# An antibody Fv against a PepSY domain-containing protein

The binder covers a highly charged surface of a PepSY domain-containing protein, where acidic loops border strands that carry lysine, arginine and tyrosine side chains. The structures and binding effects described here all come from computational prediction, and none has been measured in a laboratory.

Target sequence: MNKLIAALLISTATLSAAAHAEDELCNVPKSEWQTQDALEQAVKEKGWEVRKIKVDEGCYEVYAKDDKGERVEAYFNPKSFEIVKMQD

Starting Fv: VH: EVQLVESGGGLVQPKGSLKLSCAASGFTISSSSMNWVRQAPGKGLEWVARIKSKNDDYATYYADSVKDRFTISRDDSQSMLYLQMNNLKTEDTAMYYCVRETWVKGSGGWPRGKDYWGQGTLVTVSA VL: DIQMTQSTSSLSASLGDRVTISCRASQDIFTSVNWYQQKPDGTVKVLIYYTKKLSSGVPSRFSGSGSGTDYSLTISNLEQEDIATYFCQQRYDYPWTFGGGTKLEIK

In silico complex, binder last:
Amino acid sequence: MNKLIAALLISTATLSAAAHAEDELCNVPKSEWQTQDALEQAVKEKGWEVRKIKVDEGCYEVYAKDDKGERVEAYFNPKSFEIVKMQD
Amino acid sequence: EVQLVESGGGLVQPKGSLKLSCAASGFTISSSSMNWVRQAPGKGLEWVARIKSKNDDYATYYADSVKDRFTISRDDSQSMLYLQMNNLKTEDTAMYYCVRETWVKGSGGWPRGKDYWGQGTLVTVSA
Amino acid sequence: DIQMTQSTSSLSASLGDRVTISCRASQDIFTSVNWYQQKPDGTVKVLIYYTKKLSSGVPSRFSGSGSGTDYSLTISNLEQEDIATYFCQQRYDYPWTFGGGTKLEIK
């Protein structure tokens, strides 16, 4: 009675394909995003001069001059406002 | 191995329509922003359109020269990028390249990926 | 639209030379510049992103610099494989415009 063994092996092979999906840089549900205006205020409180804010890679992307006057591009978590990535 | 293969180019008359396809293999495109870039014969590169990932609501952007005539779209389940081109003009004659952006996040931090370019598909718009 | 100007359209140099290719933006683009190499067969790859960051697998003889409106790509110790056309592109604002390209030939 070899049919039962073959059916069991087929059903276990279908579960392995999804484990390697690539992650976004930020992965915050849109309902949890703070506003861009709130981000602008938070960034100004760091002593930065904001030049442009975009949405990219699931994050807020900020072009600014930092507190030393250096040009920076930084990615912020849209809920926590922590810096996730900074271009040096 | 990452590979992008464009198809659907050909000869078409002005005011005609054409749909380009780009098949991705060796990676999933679901977390990547995707672009079309074109090059007219003997000319430089011209950015045409961008479509962001699902996490960014598939937001789309277009060069002014193609806005309202071209539509960029994607099918992540099949790893396909598309460009619907309507009301074609002779100045749309170009090699069209599919481009994947380098911002795909990897394990352990910020990925140092490459922009991956296909080999292109030729569109000729001539009376 | 932001205009990107590569004032030198073609350039001829010898093996082992150091060359610099310039690119000027019509406004401050906050170092948001990529450099691309297009080989004669039409194959394109990114060499440098964000002004000076070397893409993986690109030889260290390629480097980039600049800020504000003025940017450059430098190729040191030229090799035969460096025969190509080089483009700058800004990614600060849409449309993501390219420079006109600089064709490099080895004499």

Numbering runs sequentially along each chain, without an antibody numbering scheme. Binder residues are labeled heavy or light, and all others belong to the target. Each mutant is built on the running best and compared with it.

## The heavy chain and the acidic loops

Heavy D56A is predicted to impair binding. This CDR-H2 aspartate lies near the target's own Asp56, but it also hydrogen bonds to the backbone of Glu57 and Gly58. With alanine, the complex cannot be placed reliably. Those bonds probably matter more than relief from charge repulsion.

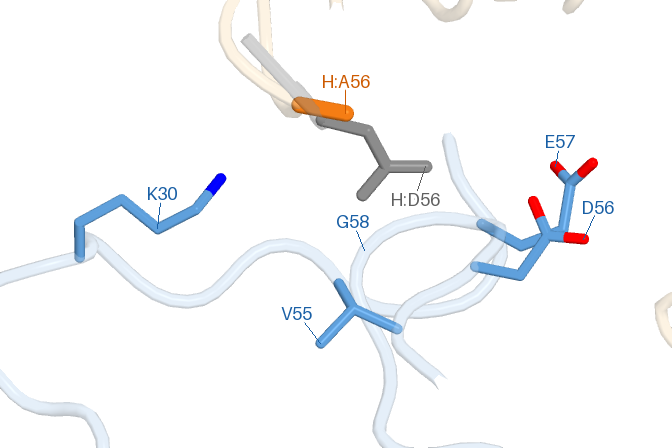
Heavy D56A overlaid on the earlier pose near target Asp56, Glu57 and Gly58, with the old side chain gray, the new one orange and the target blue. In every panel, a dashed line is a polar contact in that particular model; a bond that most other predictions lack is treated as absent in the text.

Heavy K52R + light Y50D underperforms in silico. Heavy Lys52 in CDR-H2 hydrogen bonds to the Val55 backbone, while light Tyr50 in CDR-L2 rests against Glu73 and Gln87. The mutant has no dependable binding mode, and the loss cannot be assigned to either replacement.

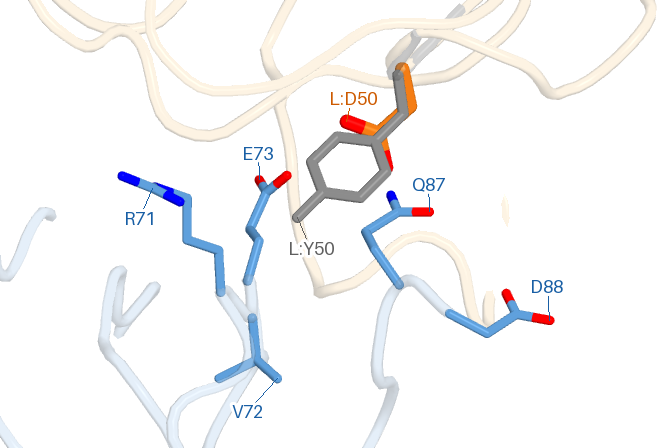
Light Y50D overlaid on the earlier pose near target Glu73 and Gln87.

Heavy K52H is expected to be a stronger binder and becomes the running best. Histidine gives up the bond to Val55 and lies against the target's Asp56, while heavy Asp56 gains a salt bridge to Lys30. The compact ring may help the loop settle onto the target.

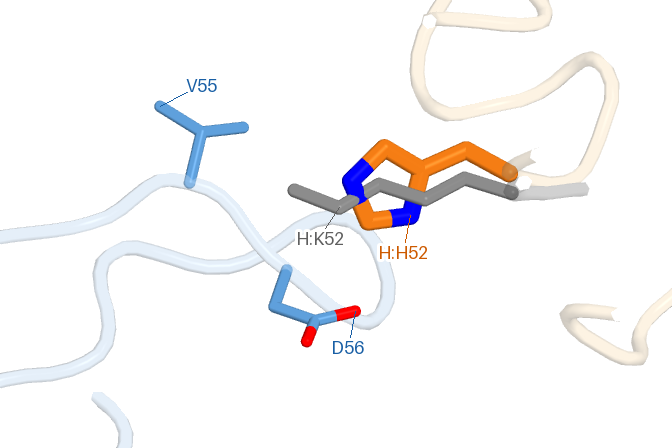
Heavy K52H beside target Val55 and Asp56.

Heavy K105R + light Y94D is computed to be unfavorable. Heavy Lys105 in CDR-H3 contacts Asp23, whereas light Tyr94 has no persistent target partner. The mutant's placement is uncertain, so its contacts offer no explanation.

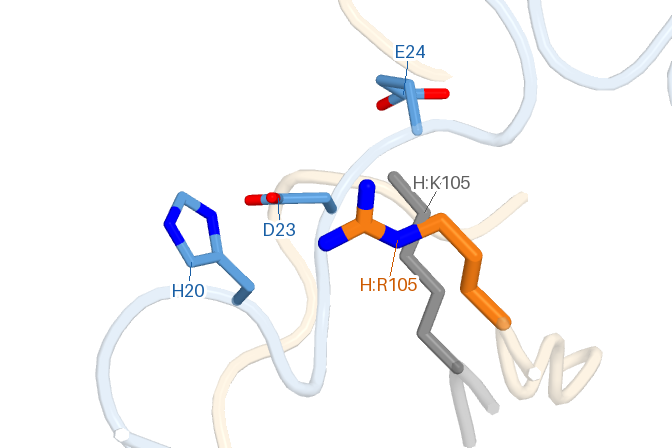
Heavy K105R overlaid on the earlier pose near target His20, Asp23 and Glu24.

Heavy S33T brings a large predicted loss. The CDR-H1 serine only grazes the target's Asp56 and Glu57, yet threonine leaves the complex without a reliable pose. There may be little room for an extra methyl group.

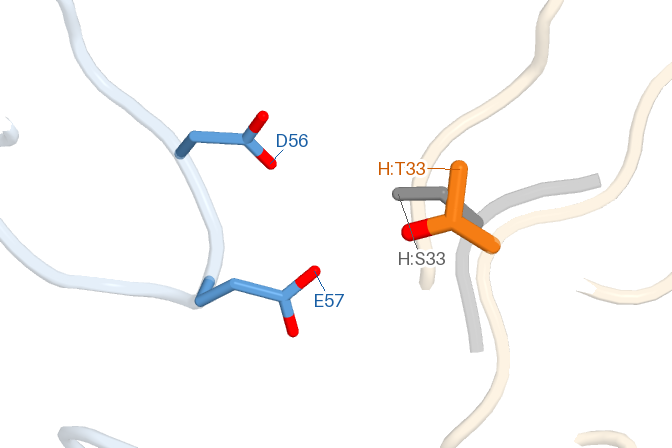
Heavy S33T overlaid on the earlier pose near target Asp56 and Glu57.

## CDR-H3 and CDR-H1

Heavy R112V is expected to be a much weaker binder. The CDR-H3 arginine makes no consistent target contact in this design, so lost contacts do not explain the result, and the mutant's pose is unresolved. A β-branched valine might disturb the loop's shape.

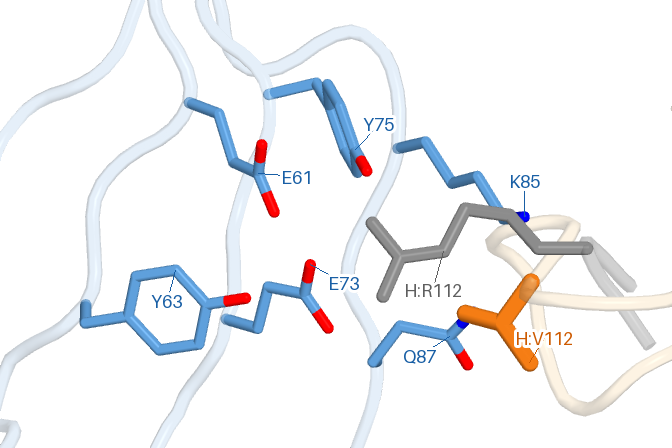
Heavy R112V overlaid on the earlier pose near target Glu61, Tyr63 and Glu73.

Heavy K105R + heavy D115Y outperforms in silico, and both replacements are carried forward. Heavy Arg105 brushes Glu22 where lysine met Asp23, and heavy position 115 stays off the target with either residue. Heavy Pro111 gains contact with Lys85, and heavy Glu101 no longer sits near the like-charged Glu57, though the bridge from heavy Asp56 to Lys30 is lost. CDR-H3 may be seated better, but neither replacement can take sole credit.

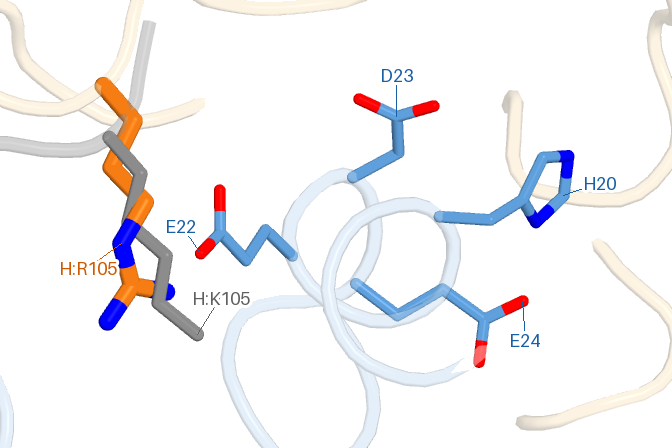
Heavy K105R near target Glu22, Asp23 and Glu24.

Heavy S33T, on this new background, is predicted to impair binding. Serine's faint contact with the target's Asp56 gives way to an equally faint one between threonine and Glu57, and light Asp28 gains packing against Arg71. These changes explain little, but serine is preferred in both backgrounds.

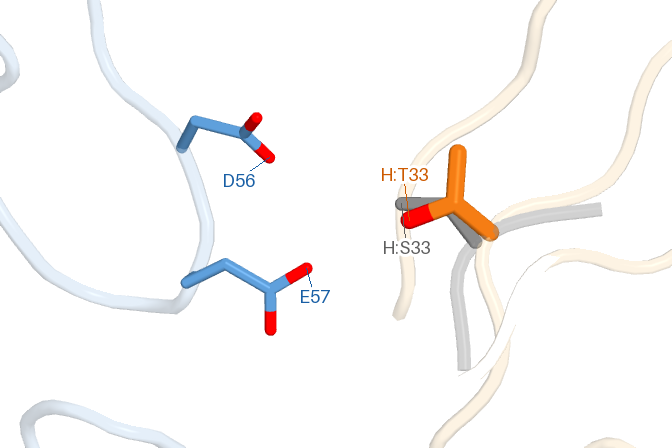
Heavy S33T beside target Asp56 and Glu57.

## The target's strands

Light D93R is computed to be strongly unfavorable. This CDR-L3 aspartate forms a salt bridge with the target's Lys52, and the mutant yields no trustworthy pose. Reversing the charge presumably turns attraction into repulsion.

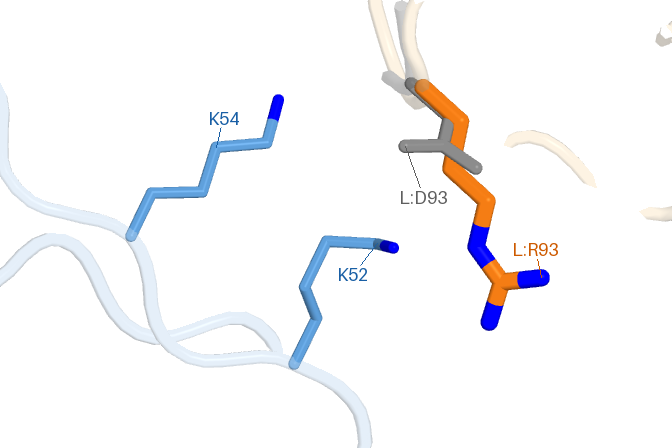
Light D93R overlaid on the earlier pose near target Lys52 and Lys54.

Heavy W110F gives a predicted gain and becomes the running best. At this CDR-H3 position, phenylalanine touches the same residues as tryptophan: Glu73, Tyr75, Lys85, Met86 and Gln87. Light Ser67 adds a hydrogen bond to Arg71. The smaller ring may fit this pose more comfortably, although its unchanged partners leave the reason unclear.

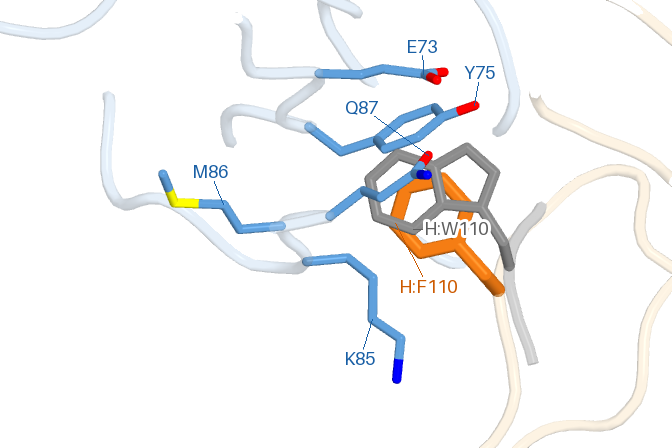
Heavy W110F near target Tyr75, Lys85 and Met86, with the old binder overlaid on the new pose.

Heavy F110W + heavy R112Y + light Y50D is predicted to improve binding, and all three replacements enter the running best. The binder repositions. The restored tryptophan lies along Ile83 to Met86 and hydrogen bonds to the Met86 backbone, which phenylalanine's side chain cannot do. Heavy Arg112, by now bridging the target's Asp56, Glu61 and Glu73 and bonding to Tyr63, gives way to a tyrosine with no stable target contact.

Light Asp50 keeps tyrosine's contact with Gln87, bonds to it through its own backbone and forms a salt bridge with Lys85, despite lying near Glu73. Heavy Arg50, His52 and Ser53 gain polar contacts with the target's Glu57, Asp56 and Glu24, respectively, while heavy Pro111 leaves Glu57 and Tyr75 and light Ser67 releases Arg71. The gain belongs to the combination.

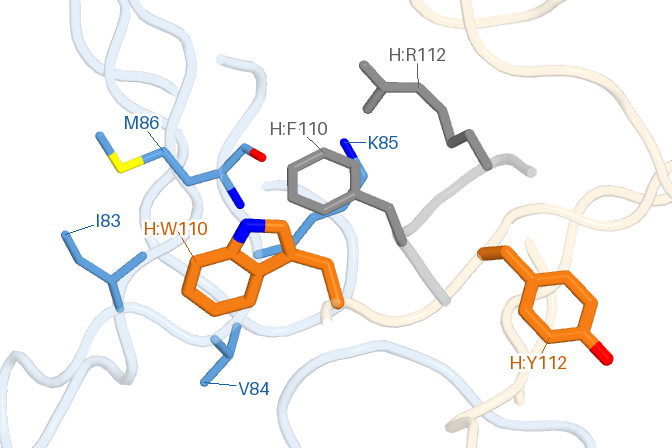
Heavy F110W + heavy R112Y with target Ile83 to Met86, the old binder overlaid on the new pose.

## The light chain and the neighboring CDR-H3

Light D50Y produces a large predicted loss. Tyrosine contacts Glu73 and Gln87 and bonds to the Glu73 backbone, but it forfeits the Lys85 salt bridge and the hydrogen bond to Gln87. Heavy Thr102 also loses its bond to the Asp23 backbone. This reversal isolates light Asp50 as important here, probably through its pairing with Lys85. Its earlier appearance with heavy K52R suggests that the benefit depends on context.

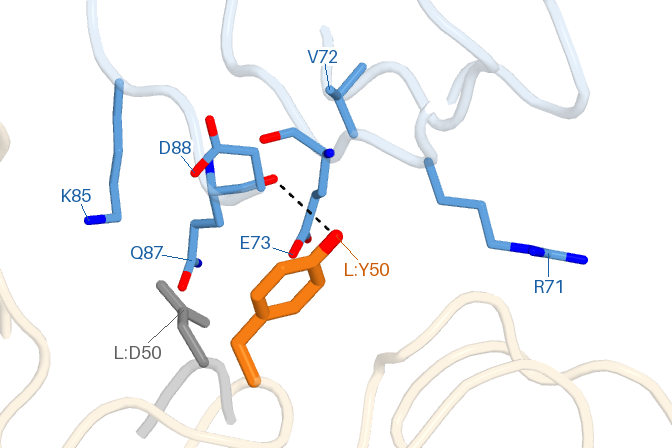
Light D50Y near target Glu73, Lys85 and Gln87.

Light R91K leaves predicted binding essentially unchanged and is not kept. The CDR-L3 arginine skims Lys54 and Tyr63. With lysine, this position bonds to Tyr63 through its backbone, and heavy Ser31 gains a main-chain bond with Glu24. Either basic residue seems acceptable.

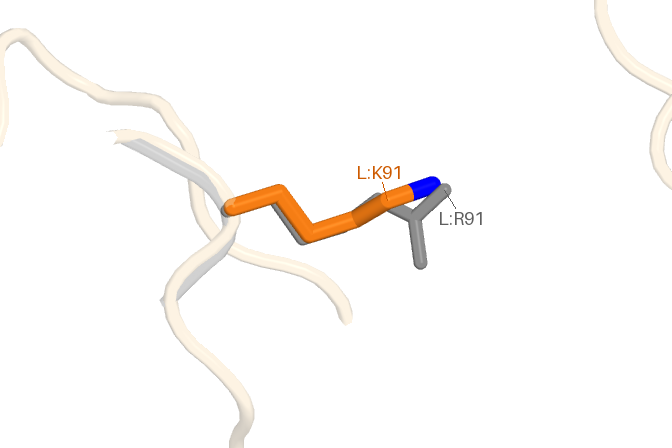
Light R91K, with no target residue near enough to be drawn.

Light T31S + light D50Y + light R91K underperforms by a wide margin in silico. Light Thr31 in CDR-L1 hydrogen bonds to Gln87 through both side chain and backbone, whereas serine disengages. Light Tyr50 again lacks the Lys85 bridge, and light Lys91 makes only glancing contacts. New bonds from heavy Trp103 to Glu57 and heavy Pro111 to Lys85 do not compensate. Light D50Y could account for the loss alone, so serine's effect remains unknown.

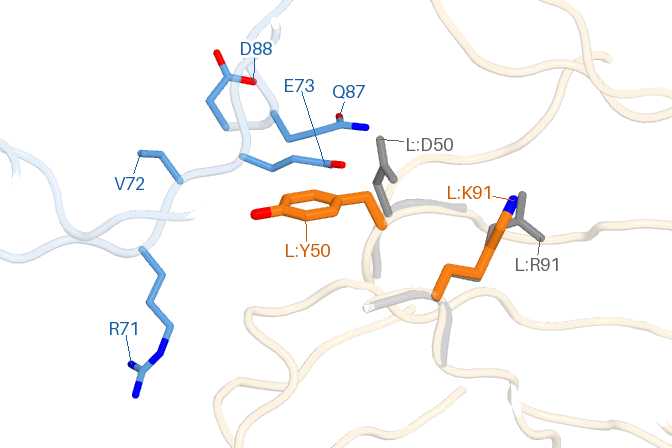
Light D50Y + light R91K with target Glu73 and Gln87, the old binder overlaid on the new pose.

Heavy W103F is expected to be a weaker binder. Both rings at this CDR-H3 position lie against Leu25, Glu57 and Lys85, and the main-chain bond with Asp23 survives. The partners do not explain the difference, though tryptophan may cover them more fully.

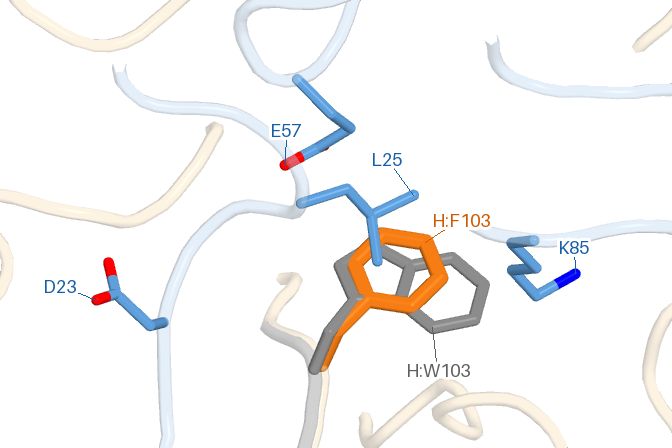
Heavy W103F among target Asp23, Leu25, Glu57 and Lys85.

## The whole interface

The best design overall comes from the heavy F110W + heavy R112Y + light Y50D mutant. Relative to the start, it carries heavy K52H + K105R + R112Y + D115Y and light Y50D. It is predicted to bind far better, with a confidently modeled interface.

Final Fv: VH: EVQLVESGGGLVQPKGSLKLSCAASGFTISSSSMNWVRQAPGKGLEWVARIHSKNDDYATYYADSVKDRFTISRDDSQSMLYLQMNNLKTEDTAMYYCVRETWVRGSGGWPYGKYYWGQGTLVTVSA VL: DIQMTQSTSSLSASLGDRVTISCRASQDIFTSVNWYQQKPDGTVKVLIYDTKKLSSGVPSRFSGSGSGTDYSLTISNLEQEDIATYFCQQRYDYPWTFGGGTKLEIK

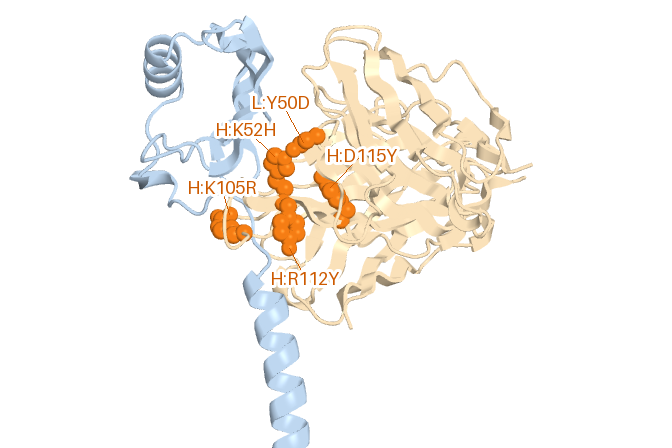
The final complex, with the target pale blue, the binder pale orange and side chains that differ from the start as orange spheres.

Along the acidic loops, the predictions favor hydrogen-bonding side chains: histidine at heavy 52, aspartate at heavy 56 and a small serine at heavy 33. In the final model, heavy Arg100 and Lys114 also pair with Glu22, and heavy Arg105 bonds to the Glu24 and Leu25 backbone, though none of these is tested alone.

Across the strands, they favor acidic partners for the target's lysines, with light Asp50 facing Lys85 and light Asp93 facing Lys52. Large aromatics supply the packing: heavy Trp103 against Leu25, heavy Trp110 along Ile83 to Met86, and the untested light Phe30 and Tyr92 around Tyr63. The preferred ring at heavy 110 appears to depend on the pose.

The predictions argue against alanine at heavy 56, threonine at heavy 33, phenylalanine at heavy 103, valine at heavy 112, arginine at light 93 and, in the final pose, tyrosine at light 50. They also caution against removing an acidic residue merely because another lies nearby, since its hydrogen bonds or salt bridge may outweigh the repulsion.